Researcher: The target is UPF0125 protein Lspi_1767, from Legionellales.

Target sequence: MINVELIYIASDQVVTHLRMTVAEGTTVGEAIARSGLVASHPETSDLPVGVFSRTVSGDTILKNGDRMEIYRPLTIDPKQKRRDRARSGFTEPR

Starting binder: SELDDAFDEVVKLAEDQHGTPEDVINSEKRLISVIEKVIKEHPDLKVDKKKAESLKKKVQKLNSETPMPEIFLFAEKLLKFTLKVFDALEALAQ

Modelled complex:
Amino acid sequence: MINVELIYIASDQVVTHLRMTVAEGTTVGEAIARSGLVASHPETSDLPVGVFSRTVSGDTILKNGDRMEIYRPLTIDPKQKRRDRARSGFTEPR
Amino acid sequence: SELDDAFDEVVKLAEDQHGTPEDVINSEKRLISVIEKVIKEHPDLKVDKKKAESLKKKVQKLNSETPMPEIFLFAEKLLKFTLKVFDALEALAQ
């Protein structure tokens, strides 16, 4: 049995930080599936996963002490982003 | 502008999620440094200077061992503050 962690910070800043004991040879995908994270946060099913800040495949074999991280997109106001791009890329209009 | 370039670098690294923790943190530090220059150059700029100082202190505590989701959350907060800096600069130009 090995001990691993799973961390996800939702867009409302709610932190899910789970500590799990799994069998040796368990993959990242298997551990996430057993964690219940997708049931409580369905948006995570297709998000990238990292181990110690490096993106990995779900087929990656976990090691004792690994920390899995679920990465979500930024929540930046699209109108603000378009305004900033227009300014940075063009001569002053008007 | 230097502010636009620094902002875009943070957005790129955080949205693509391909950078190392160090790359993202360095981009955040650079953006904060540029914000400080803008505030110094425009003493009448209407921005929350205490928030800028808080962001500077927080970024100094981030490192390669910080969970990547926490680094991205900080990037999101920093980018939202920077949008307010852009708005304040526009208001001064009126």

Modeller: All structures and binding effects here are computed, and only experiments could confirm them.

Researcher: The first step is L83Y, in the binder's fourth helix. What happens?

Modeller: Leu83 only grazes the target's Ile76, Gln80 and Asp84. With tyrosine there, predicted binding is essentially unchanged, so the starting sequence remains the working design. The ring rests against target Ile76, while binder Glu90 loses its salt bridge to target Arg87. The gain and loss may offset each other.

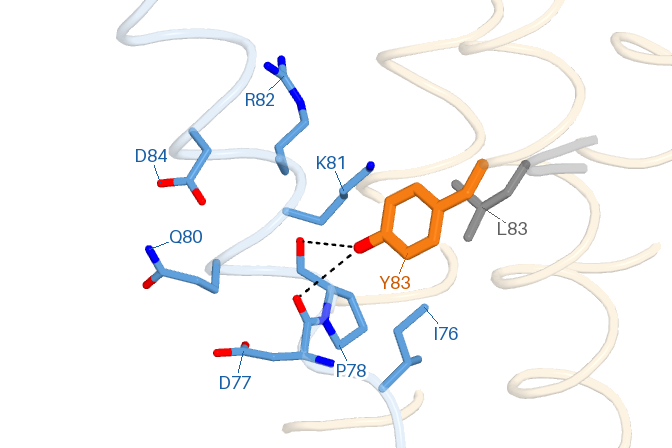
L83Y is shown with the old side chain gray, the new one orange, and target residues including Ile76, Gln80 and Asp84 blue. Throughout, dashed lines are the polar contacts of just the one model drawn; a bond that most other predictions lack is treated as absent in the text.

Researcher: What about D87I, a turn further along that helix?

Modeller: Asp87 has no lasting contact with the target. Predicted affinity increases, and D87I enters the working design. Isoleucine finds no steady partner either, and the bridge from binder Glu90 to target Arg87 disappears, so the contacts don't explain the gain.

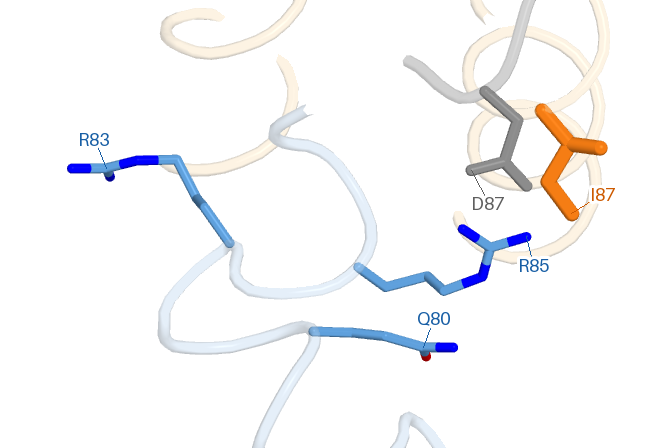
D87I is shown near target Gln80, Arg83 and Arg85.

Researcher: How does Q17L fare, in the loop after the binder's first helix?

Modeller: Gln17 lies against target Tyr71 and hydrogen-bonds through its backbone to target Thr55. The variant performs about the same in silico and is set aside. Leucine keeps both contacts and adds target Pro48, amid some contact changes elsewhere. A backbone hydrogen bond needs no glutamine side chain, which probably explains the tolerance.

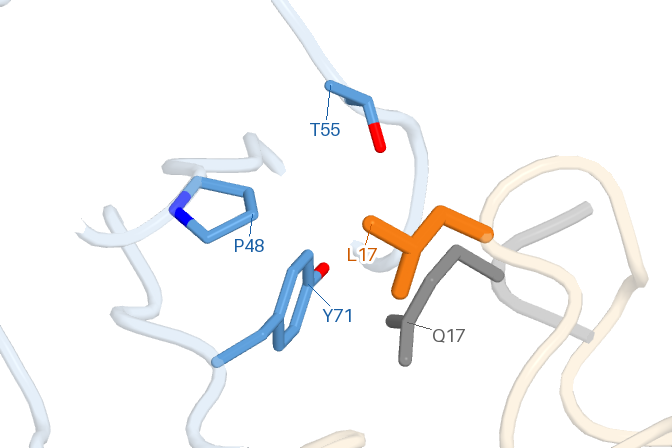
Q17L appears with target Pro48, Thr55 and Tyr71.

Researcher: And V11Y+K77N, in the first and fourth helices?

Modeller: Val11 has no stable partner on the target, and Lys77 hydrogen-bonds to target Gln13. The pair is predicted to boost binding, and both swaps are kept. Tyr11 reaches the target's Leu74, Ile76 and Pro78, while Asn77 preserves the hydrogen bond. Binder Asp4 also gains a salt bridge to target Lys81. Covering a nonpolar patch with a large ring is a plausible cause, though this step cannot separate the two swaps.

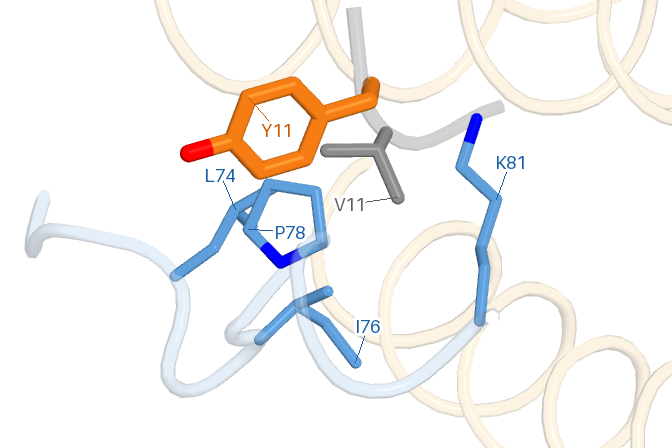
V11Y is shown with target Leu74, Ile76, Pro78 and Lys81.

Researcher: What does E15W+F86R do in those same helices?

Modeller: Glu15 hydrogen-bonds to the backbone of target Leu74, and Phe86 leans on target Lys81. Predicted affinity decreases sharply, so neither swap stays. Trp15 touches Leu74 without the hydrogen bond, and Arg86 forms a salt bridge with target Asp84. The new contacts apparently fail to repay the lost ones, but either swap could be responsible.

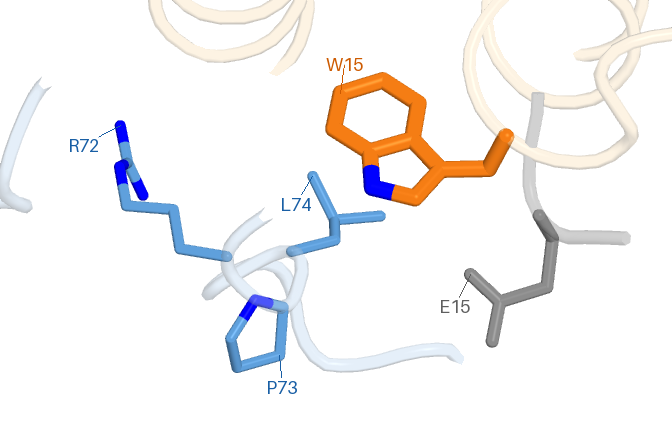
E15W appears beside target Arg72, Pro73 and Leu74.

Researcher: Next is F7R+E90R. What do those positions touch?

Modeller: Phe7, in the first helix, sits against target Pro78 and Lys81. Glu90, in the fourth, hydrogen-bonds to the backbone of target Arg83. This variant underperforms badly in silico and is dropped. Arg7 still meets Pro78 but lies near target Lys79, and Arg90 has no steady partner. Binder Asp4 and Asp8 lose their bridges to Lys81, with Asp8 turning to Lys79. Added positive charge probably suits this basic stretch of the target poorly.

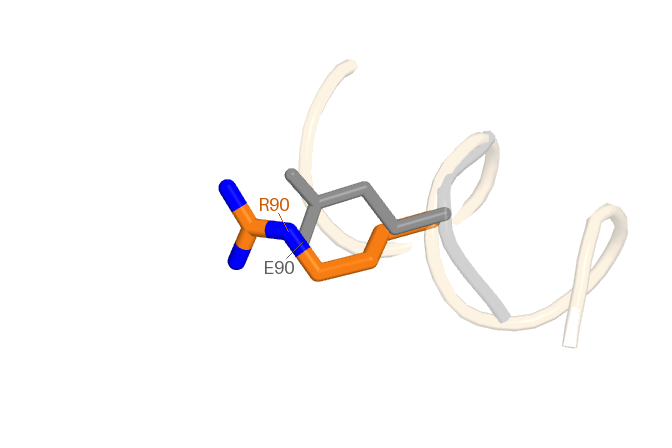
E90R is shown with the old binder laid onto the new pose and no target residue close enough to draw.

Researcher: What happens with Y11M alone?

Modeller: Tyr11 spans the target's Leu74, Ile76 and Pro78. Predicted binding is reduced, so tyrosine stays. Methionine reaches only Ile76, and binder Met68 loses a backbone hydrogen bond to target Glu69. A broad ring seems to cover this patch better than a slender, flexible chain does.

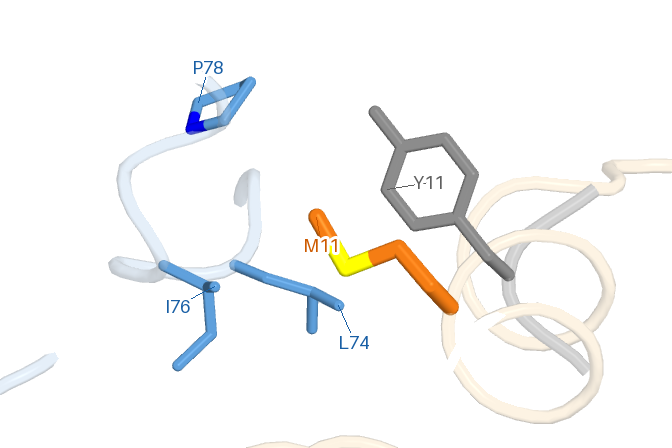
Y11M is drawn with target Leu74, Ile76 and Pro78.

Researcher: And D4M+A14M, both in the first helix?

Modeller: Asp4 forms a salt bridge with target Lys81, and Ala14 touches target Leu74. Together the swaps are predicted to diminish binding greatly, and both are discarded. Each methionine touches its predecessor's partner, but the charge pairing is gone. That loss, crowding at position 14, or both could account for the drop.

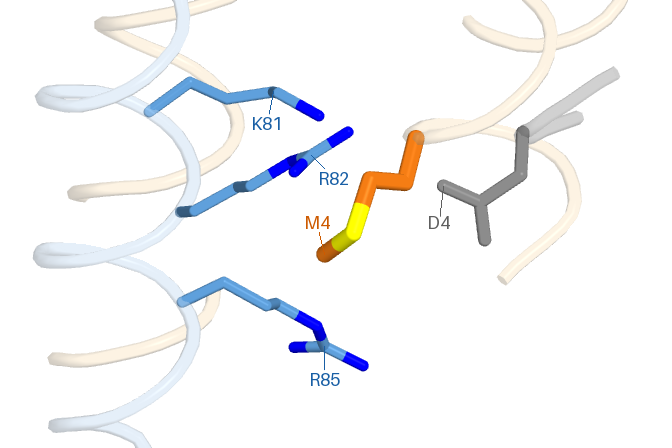
D4M is shown near target Lys81, Arg82 and Arg85.

Researcher: How about P21L, in the second helix?

Modeller: Pro21 rests against target Ser53. Predicted affinity decreases, and the working design keeps proline. Although larger, leucine hardly reaches Ser53. Proline's compact ring may fit better, or its restricted backbone may help position this part of the binder.

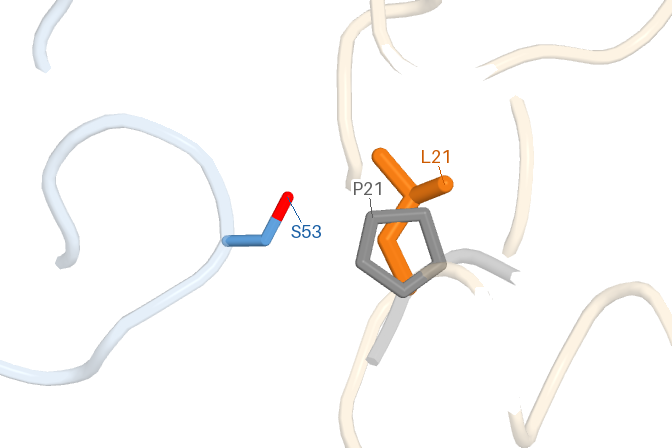
P21L appears beside target Ser53.

Researcher: F72K puts a charge in place of a ring in the fourth helix. What follows?

Modeller: Phe72 lies against target Tyr71. The lysine variant outperforms the working design in silico and replaces it. Lys72 only brushes target Tyr71 and Leu74. Elsewhere, binder Glu15 settles against Leu74 and binder Gln17 engages target Pro48 and Thr55, though the backbone bond from binder Met68 to target Glu69 is lost. Removing the ring may let nearby parts of the binder seat better.

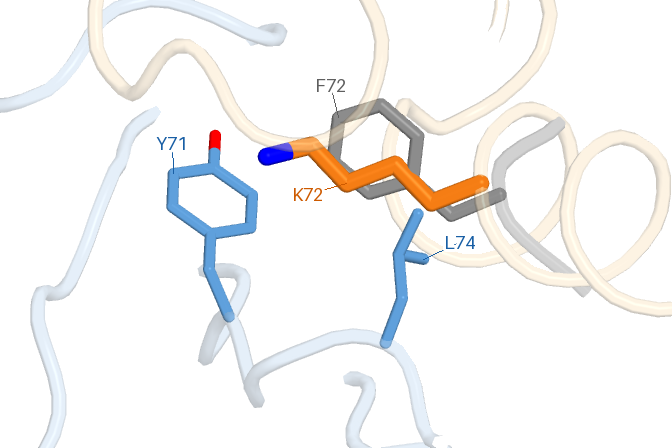
F72K is shown with target Tyr71 and Leu74.

Researcher: What about E76L+E90D, also in the fourth helix?

Modeller: Glu76 forms a salt bridge with target Arg72, touches target Leu74 and Thr75, and hydrogen-bonds to both the backbone and side chain of Thr75. Glu90 just skims target Arg82. Predicted binding is greatly reduced, and the pair is rejected. Leu76 contacts only target Ile76, Asp90 has no stable partner, and binder Asn77 loses its bond to target Gln13. Losing Glu76's polar network is the likelier cause, though that swap is not isolated.

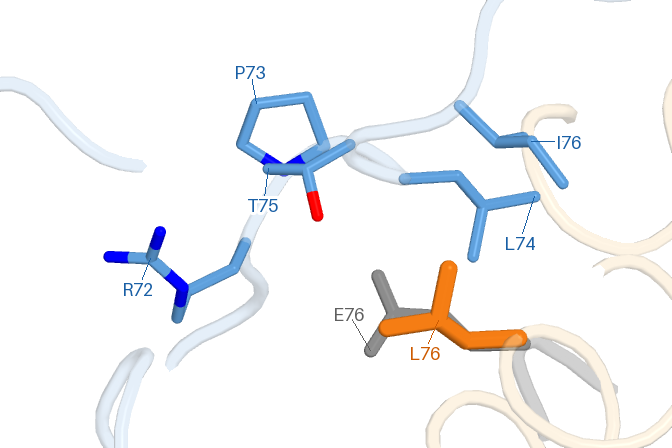
E76L is drawn with the target stretch from Arg72 to Ile76.

Researcher: The next step is L83A+E90I. How does it compare?

Modeller: Leu83 now nestles against target Gln80 and Lys81, while Glu90 has only its faint contact with target Arg82. There is a large decrease in predicted affinity, so neither is adopted. Ala83 scarcely reaches Lys81, and Ile90 makes no lasting contact. Alanine may leave a gap against the target's helix, and removing an acid near basic residues could add to the cost.

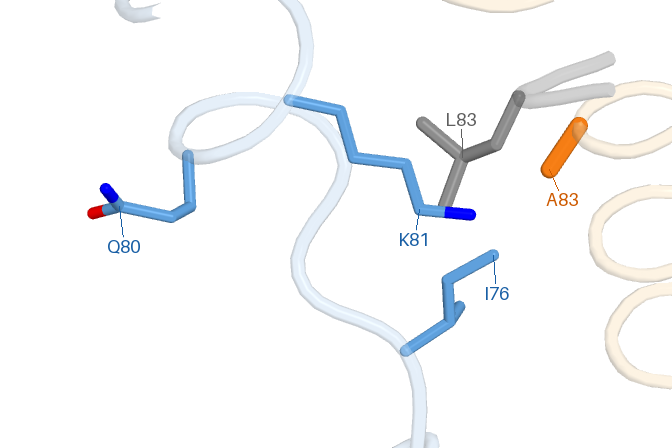
L83A appears with target Ile76, Gln80 and Lys81.

Researcher: And two phenylalanines, E15F+P67F?

Modeller: Glu15 touches target Leu74 and bonds to its backbone. Pro67, in the loop before the fourth helix, meets target Ile7 and Arg67. The variant underperforms by a wide margin in silico and is left behind. Both rings keep those neighbours, but position 15 loses its hydrogen bond, as do binder Gln17 and Asn77. The added bulk may disturb the fit, with neither swap singled out.

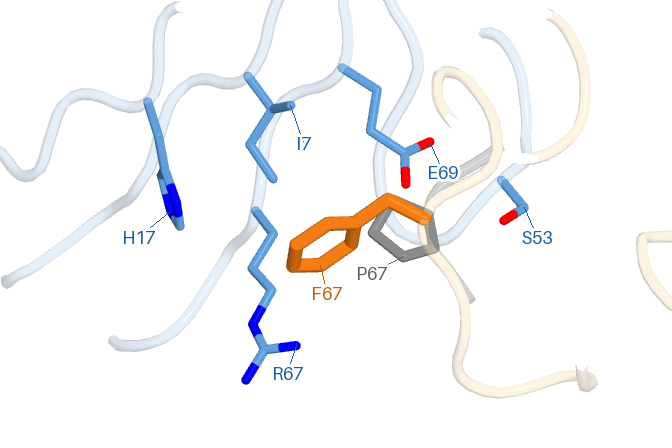
P67F is shown among target residues including Ile7, Arg67 and Glu69.

Researcher: What does E76L+K80F give?

Modeller: Glu76 holds its network with target Arg72 and Thr75. Lys80, a helical turn away, hydrogen-bonds to Thr75 and touches target Ile76. The swaps are predicted to diminish binding severely and are not kept. The variant cannot be placed reliably on the target, so its contacts are unknown. Both variants containing E76L fare poorly, which suggests this site needs polar partners.

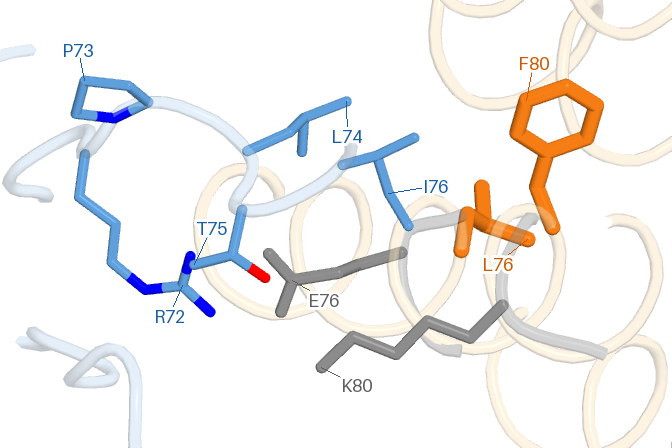
E76L+K80F is laid onto the earlier design's pose, beside target Arg72 through Ile76.

Researcher: How does E15M+Q17I do?

Modeller: Glu15 has its hydrogen bond and side-chain contact with target Leu74, while Gln17 touches target Pro48 and bonds through its backbone to target Thr55. Predicted binding is about unchanged, and the working design stands. Met15 lies along target Pro73 and Leu74, and Ile17 keeps the glutamine's contacts. Nonpolar contact from a flexible chain may make up for the lost hydrogen bond at position 15.

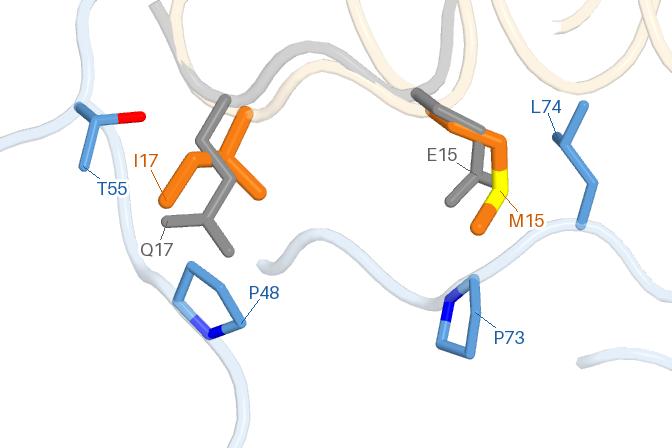
E15M+Q17I appears with target Pro48, Thr55, Pro73 and Leu74.

Researcher: What about F7Y+Q17L?

Modeller: Phe7 contacts target Pro78 and Lys81, and Gln17 contacts target Pro48 and Thr55. Predicted affinity decreases, so the pair is dropped. The binder shifts, putting Tyr7 against target Lys81 and Arg85, and Leu17 against target Leu74. Some new contacts form, but binder Asp4 and Asp8 lose their bridges to Lys81. Q17L was tolerated earlier, so suspicion falls on the added hydroxyl, although the surrounding sequence has changed since.

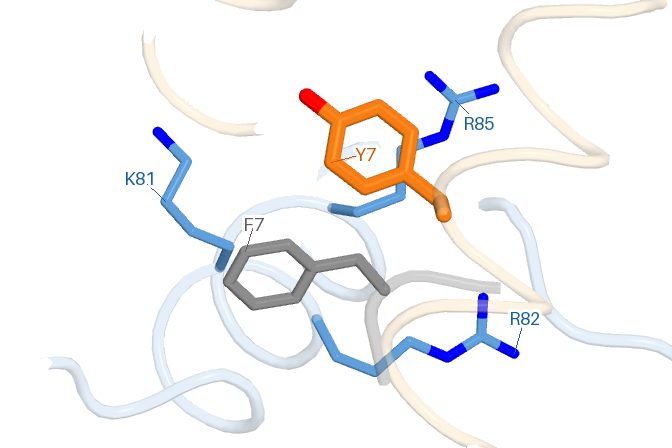
F7Y is shown near target Lys81, Arg82 and Arg85, with the old binder laid onto the new pose.

Researcher: And E15D+M68Y?

Modeller: Glu15 bonds to the backbone of target Leu74. Met68, at the start of the fourth helix, fits against target Ser53 and Tyr71 and makes a backbone hydrogen bond to Ser53. Predicted binding is much reduced, and neither swap is retained. No dependable bound arrangement emerges. Aspartate might be too short or tyrosine too bulky, but there are no contacts to confirm either idea.

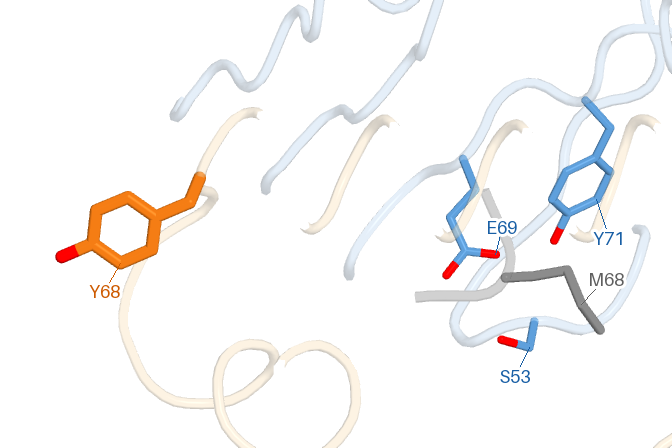
M68Y is laid onto the earlier design's pose, with target Ser53, Glu69 and Tyr71.

Researcher: What does A14M do by itself?

Modeller: Ala14 is now only lightly in touch with target Leu74. Methionine underperforms in silico, so alanine stays. Met14 makes fuller contact with Leu74, but binder Glu15 loses both its contact and its hydrogen bond there. The longer side chain appears to displace its neighbour.

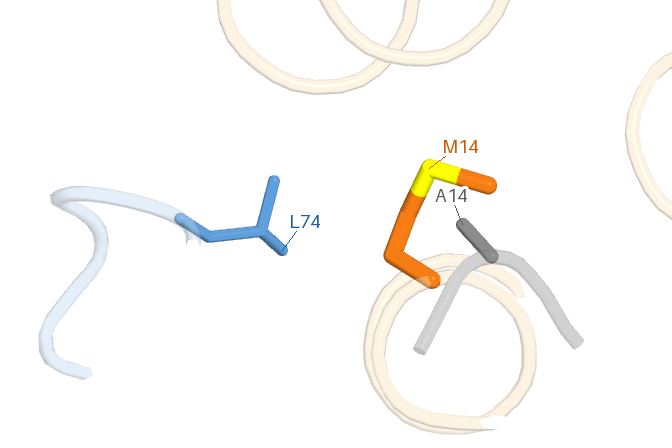
A14M is drawn beside target Leu74.

Researcher: How about Q17L+G19A, both in the loop after the first helix?

Modeller: Gln17 meets target Pro48 and Thr55, and Gly19 grazes target Ser53. Predicted binding is improved, and both swaps join the working design. Leu17 keeps the Pro48 contact and the backbone bond to Thr55 and adds target Tyr71, while Ala19 still only brushes Ser53. Leucine may add nonpolar contact while alanine stiffens the loop. Q17L alone made little difference in an earlier design, and G19A never appears alone, so the credit cannot be divided.

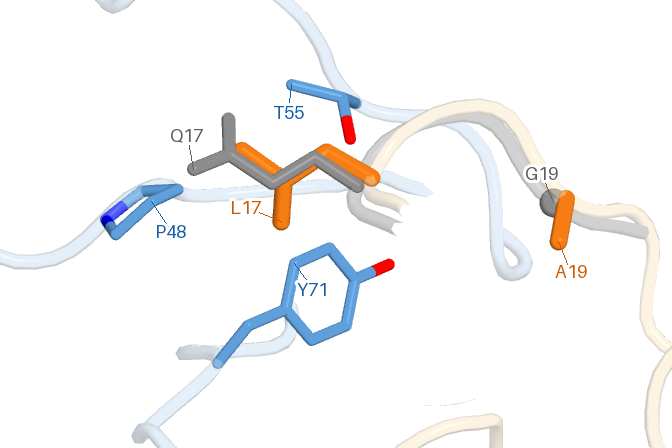
Q17L+G19A is shown with target Pro48, Thr55 and Tyr71.

Researcher: Which design ranks highest overall?

Modeller: The one carrying V11Y+Q17L+G19A+F72K+K77N+D87I. It far outperforms the start in silico, and its interface is predicted with confidence.

Its sequence: SELDDAFDEVYKLAEDLHATPEDVINSEKRLISVIEKVIKEHPDLKVDKKKAESLKKKVQKLNSETPMPEIKLFAENLLKFTLKVFIALEALAQ

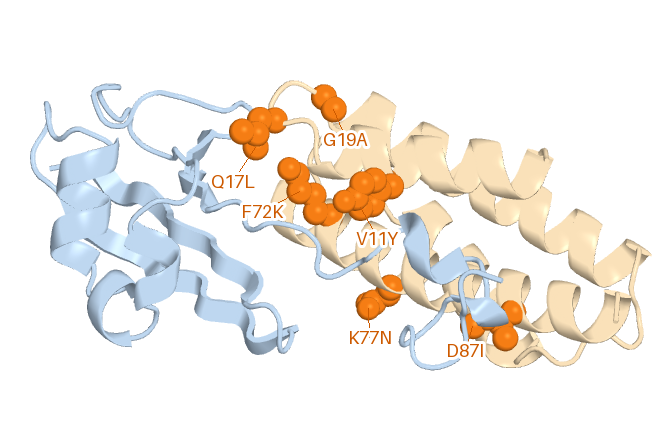
The whole final complex is shown with the target pale blue, the binder pale orange, and side chains that differ from the start as orange spheres.

Researcher: So what does this target want from a binder?

Modeller: The predictions favor nonpolar cover for the target's Leu74, Ile76 and Pro78, supplied by the binder's aromatic Phe7 and Tyr11, with Leu79 and Lys80 alongside. They also favor well-placed acids: binder Glu76 facing target Arg72 and Thr75, and binder Asp4 and Asp8 facing target Lys81, which binder Leu83 and Phe86 also touch. Much of that evidence comes from paired swaps, so individual contributions are uncertain.

Across the rest of the site, binder Pro67, Met68 and Pro69 lie against target Ile7, Ile9 and Tyr71, and binder Asn77 offers target Gln13 a polar partner. In the binder, the predictions prefer compact residues at 14 and 21, leucine at 17 together with alanine at 19, lysine over phenylalanine at 72, and isoleucine over aspartate at 87. Position 15 accepts glutamate or, in the pairing tried, methionine.

They disfavor variants that add arginines facing the target's basic helix, replace binder Glu76 with leucine, shrink binder Leu83, or put large rings at binder positions 15, 67 or 68. Extra bulk seems to help where it reaches uncovered surface and to hurt where it disturbs contacts already in place.